# Engineering a nanobody against a ribbon-helix-helix protein

The target is a ribbon-helix-helix domain-containing protein from Sulfolobus acidocaldarius.

Target sequence: MRIKVPKEWYEILNQIARKKHITLSNLIAEISKSTECLGLPYISSTQYKQINVSIEDKQIEWKIEKFLFCN

Starting nanobody, numbered sequentially along the chain: DVQLVESGGGLVQPGGSLRLSCAASGRIDSNYIMGWFRQAPGKEREFVVAIDWDGTTYDAVSLEGRFTISRDNAKNTVYLQINSLRPEDTAVYYCASRRLPPSGSYDYRNTPVYWGQGTLVTVSS

The predicted pose of the binder on its target:
């Protein structure tokens, strides 16, 4: 599926994926199934990135937000 | 709970370097994340860099690696090293902190974010 996230979220997700030695798509799949979160202060943006991911989860954009900010 | 005090701001020339400090007071344990944000006049506050509890750092790619966060846990202090300063880096720099609740809980939503008062960095000839 195709998802749209703020540019800064995309950049941070890639940095996390590199630390874990996994792909961004696999990290997003982990986020889809997990309740853990990072807890960053909220980051807003005016620019967005589209990402193609192998999972089907219509709530994934919300789950990414909760993962990053624990909100 | 937690008070954050930034220091080290001032006037610097383009191409220079500056180190900002953020001292935390109150009870800080190893389960917290710290970050630096900045706000230029007339703009929204933007993310600069963060460090999590295990020492992993995250940065805004648009800043080209010129901004480095580090932490001294013995002093409850984080630092922001700013290199190759440019006029567009002129802003008030804010330290932020969030203590994470015990792991295994989805109830992190009520954990507050603490902000410092800000320190002004001016880059001008």
């Amino acid at each position: 599926m195709r998802i749209k996230v703020p540019k800064e979220w995309y950049e941070i997700l890639n940095q996390i994926a590199r630390k874990k030695h996994i792909t961004l798509s696999n990290l997003i799949a982990e986020i889809s199934k997990s309740t853990e979160c990072l807890g960053l202060p909220y980051i807003s943006s005016t620019q967005y990135k589209q990402i193609n991911v192998s999972i089907e989860d219509k709530q994934i954009e919300w789950k990414i937000e909760k993962f990053l900010f624990c909100n | 709970d937690v008070q954050l005090v930034e220091s080290g701001g001032g006037l610097v020339q383009p191409g220079g370097s500056l180190r900002l400090s953020c001292a935390a007071s109150g009870r800080i344990d190893s389960n917290y994340i710290m970050g630096w944000f900045r706000q230029a006049p007339g703009k929204e506050r933007e993310f600069v860099v963060a460090i999590d509890w295990d020492g992993t750092t995250y940065d805004a790619v648009s800043l080209e690696g010129r901004f480095t966060i580090s932490r001294d846990n013995a002093k409850n202090t984080v630092y922001l090293q700013i290199n190759s300063l440019r006029p567009e880096d002129t802003a008030v720099y804010y330290c932020a902190s969030r203590r994470l609740p015990p792991s295994g809980s989805y109830d992190y939503r009520n954990t507050p974010v603490y902000w410092g008062q800000g320190t002004l960095v001016t880059v001008s000839s």

All structures and binding outcomes described here are computed predictions rather than measurements.

## The CDR2 and CDR3 loops

The first variant carries Asp54Gly in CDR2 with Gly104Asp and Tyr106Asp in CDR3. Originally, Asp54 forms a salt bridge with target Lys19, Tyr106 rests against target Thr35, and Gly104 has no lasting contact. When these mutations enter the starting design, predicted binding holds about steady, and they are not kept. Both contacts disappear and Asp104 only grazes target Thr35, suggesting that neither the salt bridge nor this ring is essential.

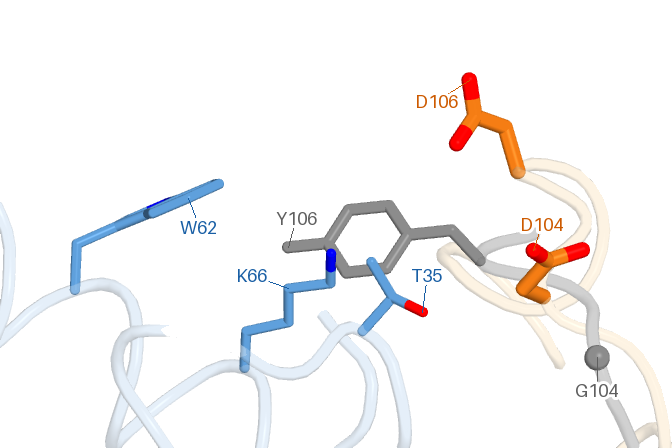
Tyr106Asp and Gly104Asp, with old side chains in gray, new ones in orange, and target Thr35, Trp62 and Lys66 in blue. Throughout, dashed lines are the polar contacts of just the one model drawn; some don't hold up in repeat predictions, and the text doesn't count them.

The next variant combines Thr57Gln, Tyr58His and Tyr106Asn. Thr57 brushes target Gln15, Tyr58 lies against target Ile12, Ile16 and Leu38, and Tyr106 meets target Thr35. Grafting these onto the starting design greatly loosens its predicted grip. No reliable bound structure emerges. Since losing Tyr106 is tolerated above, a likelier cause is polar histidine facing the target's aliphatic side chains.

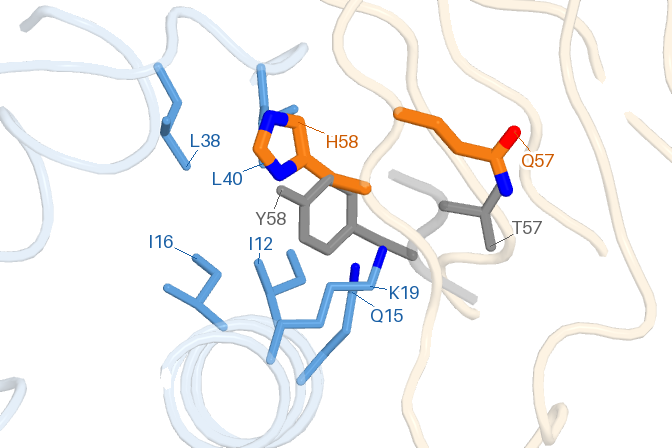
Tyr58His and Thr57Gln near target Ile12, Gln15, Ile16 and Leu38.

Tyr58Val, Tyr106Asp and Tyr108Leu replace the same two tyrosines and a third, which contacts target Cys37 and Cys70. The computed verdict is much weaker binding than the starting design. The nanobody cannot be placed with confidence. Valine is hydrophobic but may be too short to reach the patch around target Ile12, and losing the Tyr108 ring may also matter.

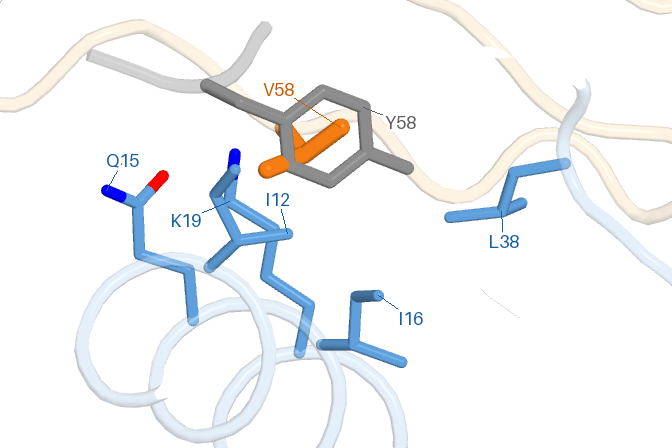
Tyr58Val facing target Ile12, Ile16 and Leu38.

Tyr58Gln, Leu100Gln and Tyr106Arg alter the partners of that patch and of target Thr35, plus a leucine that skims target Leu38, Gly39 and Cys70. If we introduce them, we see far looser predicted binding, so the starting design stands. The bound arrangement is uncertain, but two polar amides plausibly suit these largely nonpolar surfaces poorly.

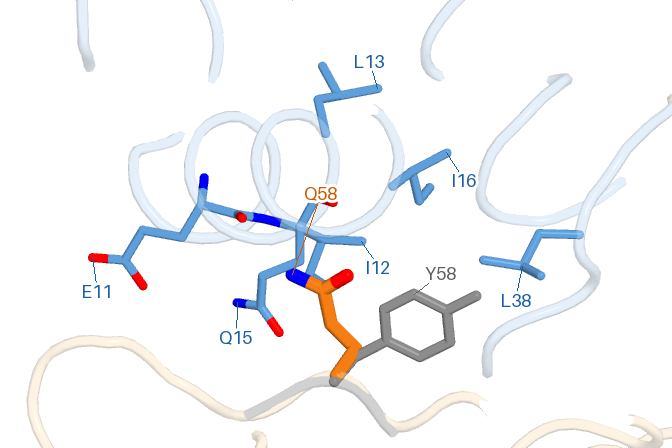
Tyr58Gln, overlaid on the earlier design's pose, with target Ile12, Ile16 and Leu38.

## Around target Leu38, Gly39 and Leu40

Asp52Leu replaces a CDR2 aspartate lightly touching target Lys19 and Leu38, while Leu100Val shortens the leucine near target Gly39. Compared with the starting design, this variant is predicted to bind better, and it becomes the best design so far.

Leu52 grazes target Leu38 and Leu40, and Val100 makes no lasting contact. Binder Tyr58 gains packing with target Gln15 and Lys19. Meanwhile, that lysine loses its polar bonds to binder Asp54 and Thr56, and binder Ile33 leaves target Leu40. Removing a charge beside the target's leucines may outweigh these losses, although the two mutations are not tested separately.

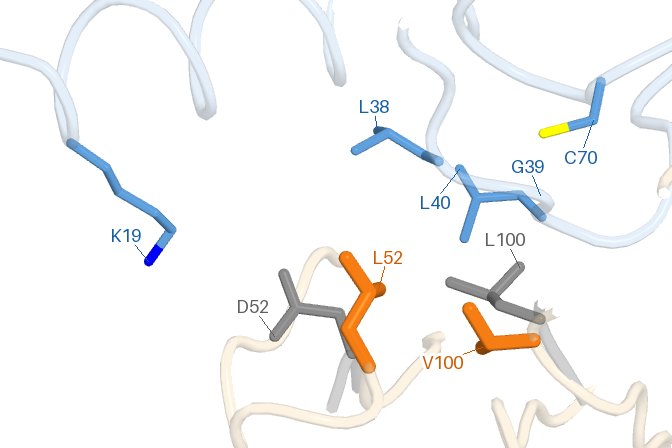
Leu100Val and Asp52Leu with target Lys19, Leu38, Gly39 and Leu40.

Ile33Val trims a CDR1 residue resting on target Gly39, and Tyr58Leu replaces the ring lying along target Ile12, Gln15, Ile16 and Lys19. When both enter the best design so far, predicted binding improves, and they are carried forward.

Val33 contacts target Gly39 and Leu40, while Leu58 contacts target Ile12, Gln15 and Leu40. A backbone hydrogen bond between binder Val61 and target Glu11 is lost. The smaller side chains may let the nanobody settle around target Leu40, with Leu58 bridging the target's helix and loop.

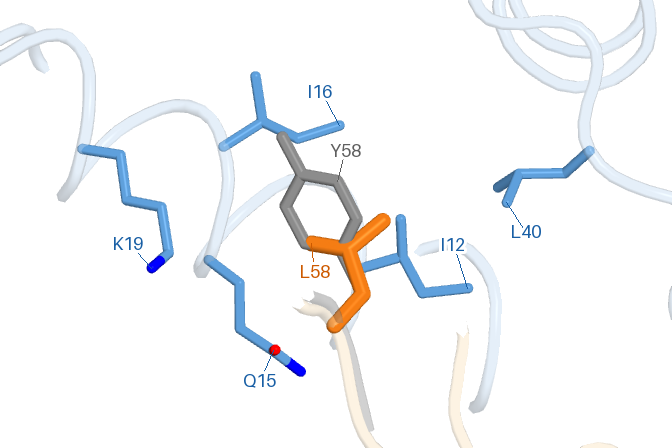
Tyr58Leu among target Ile12, Gln15, Ile16, Lys19 and Leu40.

Leu58Trp enlarges that bridging leucine, and Arg109Asp reverses a charge on the fringe of target Cys70 and Asn71. Grafting the pair onto the best design so far sharply weakens its modelled grip. No dependable complex results. The indole may be too bulky for the space leucine occupies, though the charge reversal could contribute.

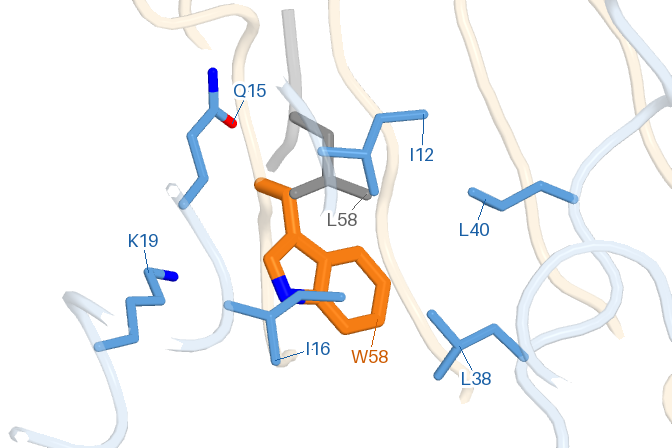
Leu58Trp beside target Ile12, Gln15 and Leu40.

Ala96Val, Val100Leu and Ser103Lys all fall in CDR3. Ala96 sits against target Pro41, Val100 now just reaches target Leu38, and Ser103 has no regular partner. The computed verdict is improved binding, and all three join the best design so far.

Val96 retains target Pro41, the restored Leu100 rests on target Gly39, and Lys103 brushes target Glu36. Binder Arg98 and Trp115 give up their packing against target Gly39 and Pro41, respectively. The larger aliphatic groups may fill the space along this loop better, perhaps helped by weak attraction between lysine and glutamate.

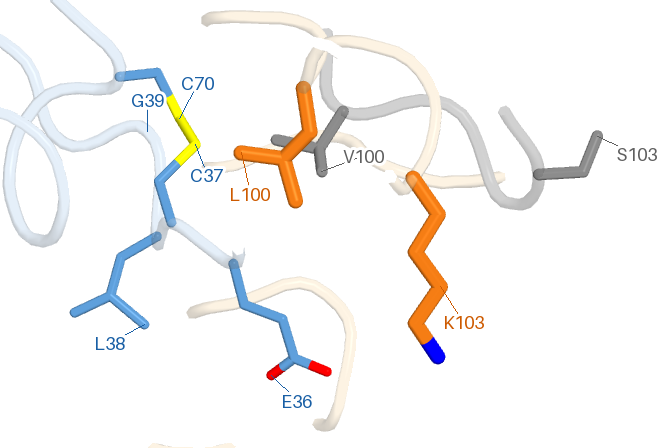
Val100Leu and Ser103Lys near target Glu36, Leu38 and Gly39.

## From target Thr35 to the Ile12 helix

Tyr106Phe and Tyr108Phe each remove a hydroxyl. At this stage Tyr106 both packs against and hydrogen-bonds to target Thr35, while Tyr108 lies on target Cys70. If we introduce both, we see essentially steady predicted binding, and neither is kept. Phe106 scarcely reaches target Thr35, whereas Phe108 contacts target Cys37 and Cys70. The hydroxyls therefore seem to contribute little.

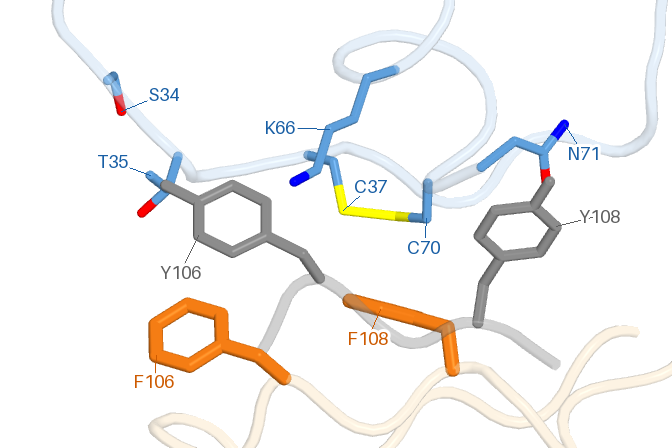
Tyr108Phe and Tyr106Phe with target Thr35, Cys37 and Cys70.

Ala50Lys and Leu52Asp change two residues in light contact with target Leu40, the latter also with Leu38. Set against the best design so far, the variant is predicted to bind far worse. Its position on the target is unresolved. Burying charges beside leucines is probably costly, and because the starting design accommodates Asp52, the long Lys50 may be the greater obstacle.

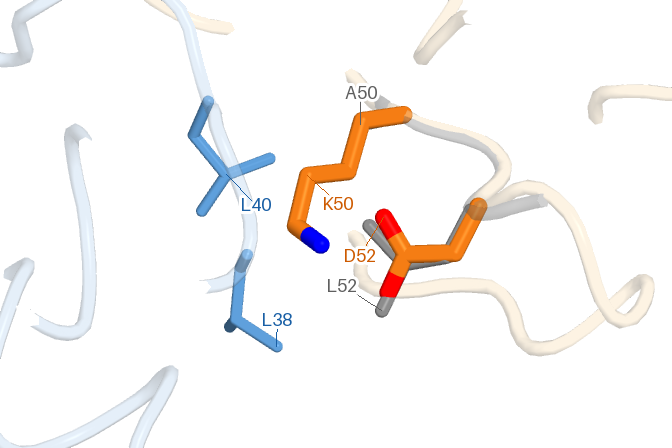
Ala50Lys and Leu52Asp, overlaid on the earlier design's pose, with target Leu38 and Leu40.

Val33Ile and Leu58Tyr restore starting residues at two positions touching target Leu40, while Tyr106Asp replaces the partner of target Thr35. When these enter the best design so far, predicted binding declines steeply.

Ile33 meets target Gly39 and Tyr58 lies along the helix from target Ile12 to Lys19, but neither packs against Leu40. Asp106 has no stable partner, the nanobody shifts, and its Val113 loses target Pro41. This supports the inference that the smaller pair at 33 and 58 seats the target loop better.

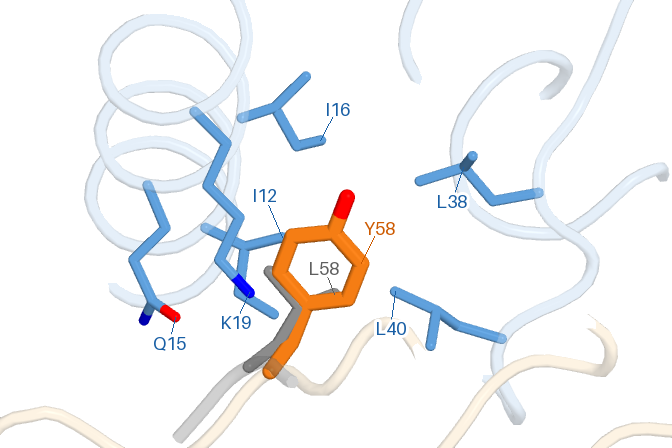
Leu58Tyr with target Ile12, Gln15, Ile16, Lys19 and Leu40.

## Around target Phe69, Cys70 and Pro41

Asp54Tyr, Arg98Ile and Tyr106Asp come next. Asp54 now lacks a steady partner, Arg98 hydrogen-bonds to the backbone of target Phe69, and Tyr106 engages target Thr35. Grafting them onto the best design so far greatly loosens its expected grip. No trustworthy placement is found. Isoleucine's side chain cannot donate a hydrogen bond, making the loss of Arg98 a plausible cause.

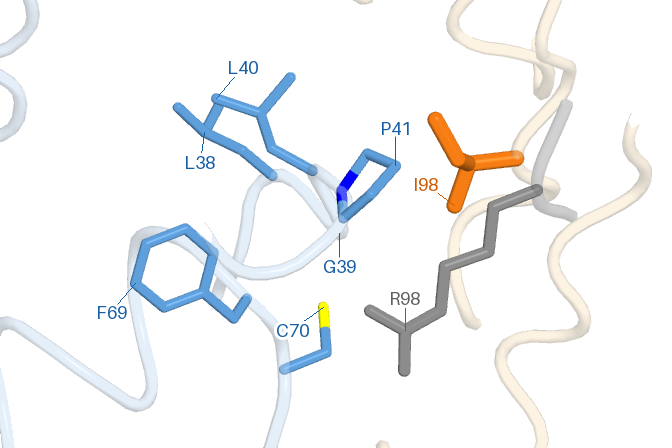
Arg98Ile near target Gly39, Pro41, Phe69 and Cys70.

Leu58Tyr, Leu100Val and Val113Ile alter the bridge between target Ile12 and Leu40, a contact with target Gly39, and one with target Pro41, respectively. The computed verdict is much weaker binding than the best design so far. There are no reliable contacts to explain it. Tyr58 and Val100 coexist in an earlier design, so crowding by Ile113, which would share target Pro41 with binder Val96, may add to the cost of reverting them.

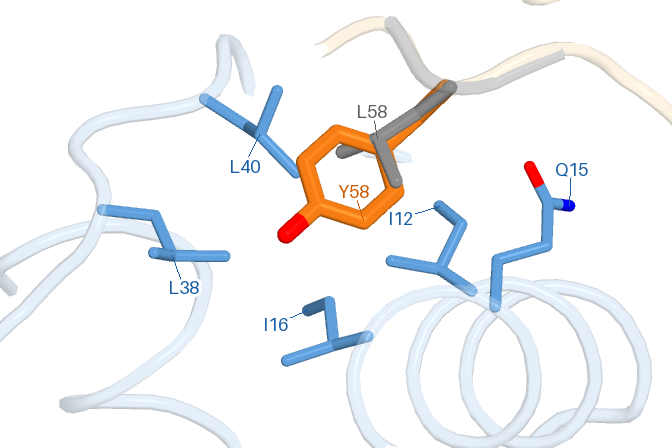
Leu58Tyr, overlaid on the earlier design's pose, with target Ile12, Gln15 and Leu40.

Another variant combines Leu52Lys, Thr56Ile and Tyr108His. Leu52 skims target Leu38 and Leu40, Thr56 leans on target Lys19, and Tyr108 covers target Cys70. If we add these mutations to the best design so far, we see much looser predicted binding. The complex is poorly defined. Lysine would return a charge to the target's leucines, and histidine offers a smaller, more polar ring, so either could contribute.

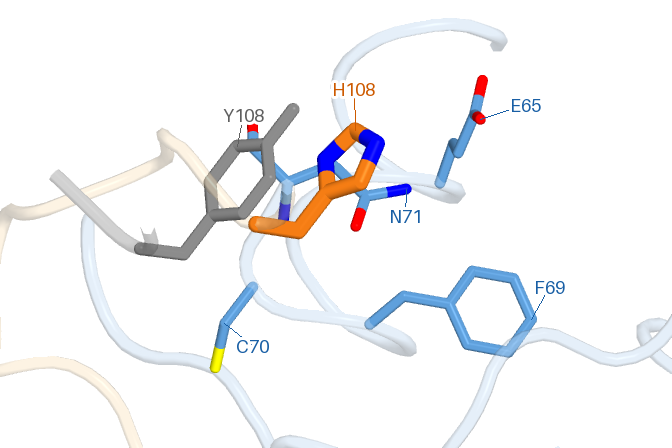
Tyr108His, overlaid on the earlier design's pose, with target Phe69, Cys70 and Asn71.

Arg98Val replaces the hydrogen-bond donor to target Phe69, and Pro101Leu changes a residue without a persistent target contact. Judged against the best design so far, this variant's computed binding is far worse. It has no convincing bound orientation. As with Arg98Ile, the missing hydrogen bond is a candidate, although removing proline could also make CDR3 more flexible.

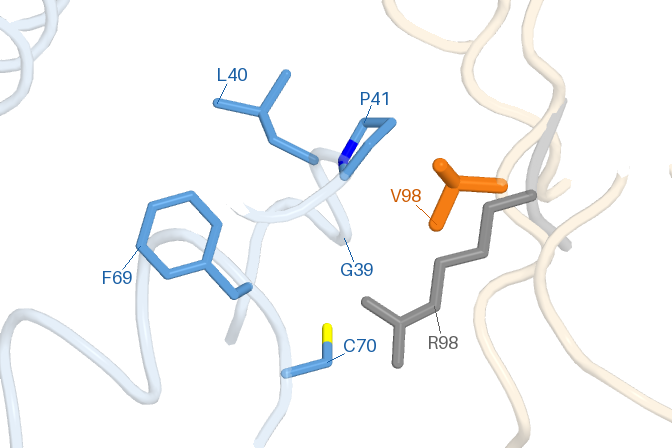
Arg98Val beside target Gly39, Pro41 and Phe69.

## Between the target's helix and loop

Val33Trp, Asp54Tyr and Val113Leu enlarge three side chains. Val33 contacts target Leu40, Asp54 has no steady contact, and Val113 meets target Pro41. When they enter the best design so far, predicted binding falls sharply.

Trp33 hydrogen-bonds to the backbone of target Leu38 and Gly39 and packs along Gly39 to Pro41. Leu113 keeps target Pro41, Tyr54 finds no partner, and further hydrogen bonds appear elsewhere. However, binder Leu58 loses target Ile12, Gln15 and Leu40. The added bulk may prop the surfaces apart there, at a cost the new bonds do not repay.

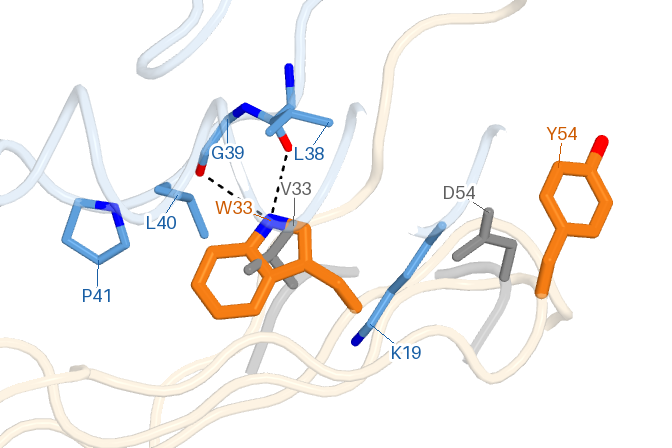
Val33Trp and Asp54Tyr with target Lys19, Leu38, Gly39, Leu40 and Pro41.

Leu58Phe changes the leucine touching target Ile12, Gln15 and Leu40, and Leu100Asn changes the one on target Gly39. Grafting both onto the best design so far greatly weakens its predicted grip.

Phe58 keeps those partners and adds target Ile16, and binder Val61 regains its backbone bond to target Glu11. Asn100 only brushes target Leu38 and Gly39. These contacts do not readily explain so large a drop, though lost packing at 100 or a strained fit at 58 may be involved.

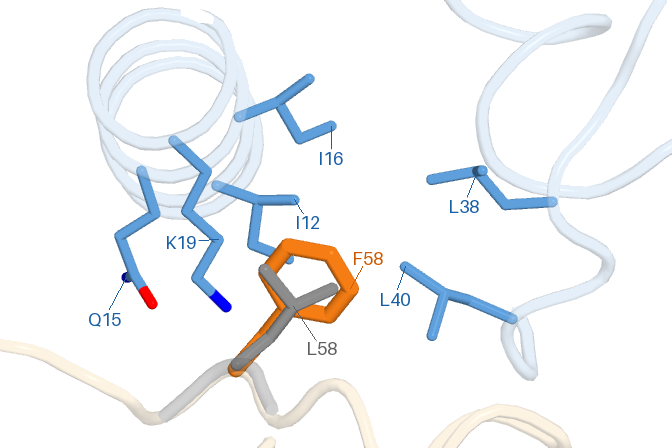
Leu58Phe among target Ile12, Gln15, Ile16 and Leu40.

Leu58Tyr, Tyr106Pro and Tyr108His replace the same bridging leucine and the rings on target Thr35 and Cys70. The computed verdict is far weaker binding than the best design so far. The binding geometry is uncertain. Tyr58 and His108 each occur in earlier unfavorable variants, and proline may additionally distort CDR3.

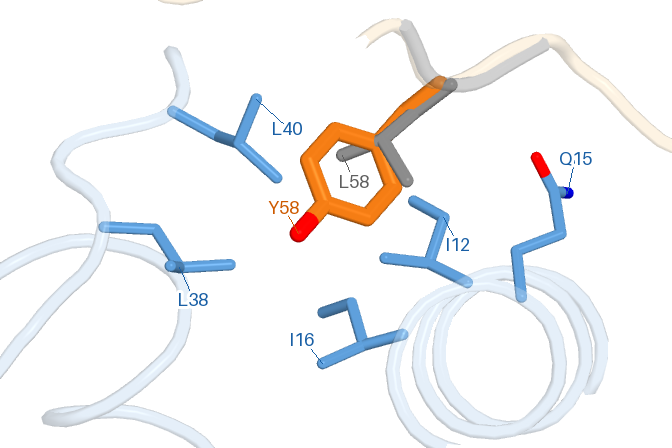
Leu58Tyr, overlaid on the earlier design's pose, near target Ile12, Ile16 and Leu40.

## The whole interface

The best design overall carries Ile33Val, Asp52Leu, Tyr58Leu, Ala96Val and Ser103Lys, with position 100 back at its original leucine. It is predicted to bind far better than the starting nanobody, through a confidently modelled interface.

Final sequence: DVQLVESGGGLVQPGGSLRLSCAASGRIDSNYVMGWFRQAPGKEREFVVAILWDGTTLDAVSLEGRFTISRDNAKNTVYLQINSLRPEDTAVYYCVSRRLPPKGSYDYRNTPVYWGQGTLVTVSS

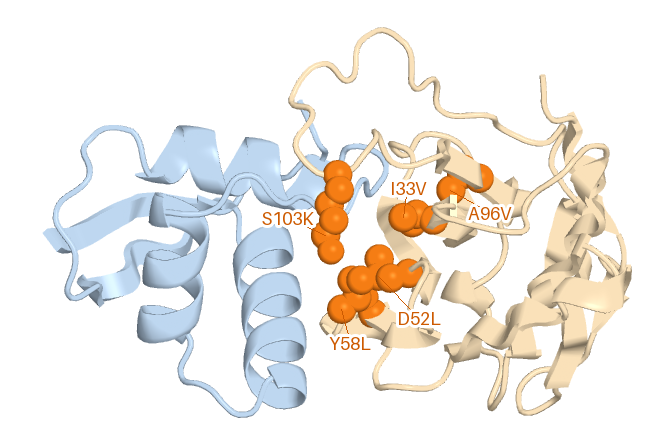
The final complex, with the target in pale blue, the binder in pale orange, and side chains that differ from the start as orange spheres.

The predictions favor moderately sized aliphatic side chains against the target's Ile12 helix and its loop from Leu38 to Pro41. Binder Leu58 bridges the two, Val33 and, more lightly, Leu52 meet target Leu40, Leu100 covers target Gly39, and Val96 and Val113 share target Pro41. Binder Phe37 and Phe47, never varied, extend this nonpolar surface to target Ile43.

Near target Phe69 and Cys70, the predictions favor keeping binder Arg98 as a hydrogen-bond donor and tyrosine or phenylalanine at 108. The salt bridge to target Lys19 and the hydrogen bond to target Thr35 appear dispensable.

Because every variant changes several residues, these preferences remain inferences. The predictions argue against charges at binder positions 50 and 52, a bulky ring at 33, polar residues at 100, and aromatic, polar or shorter replacements for Leu58. Above all, they favor a close fit around target Ile12 and Leu40 over additional contacts made at its expense.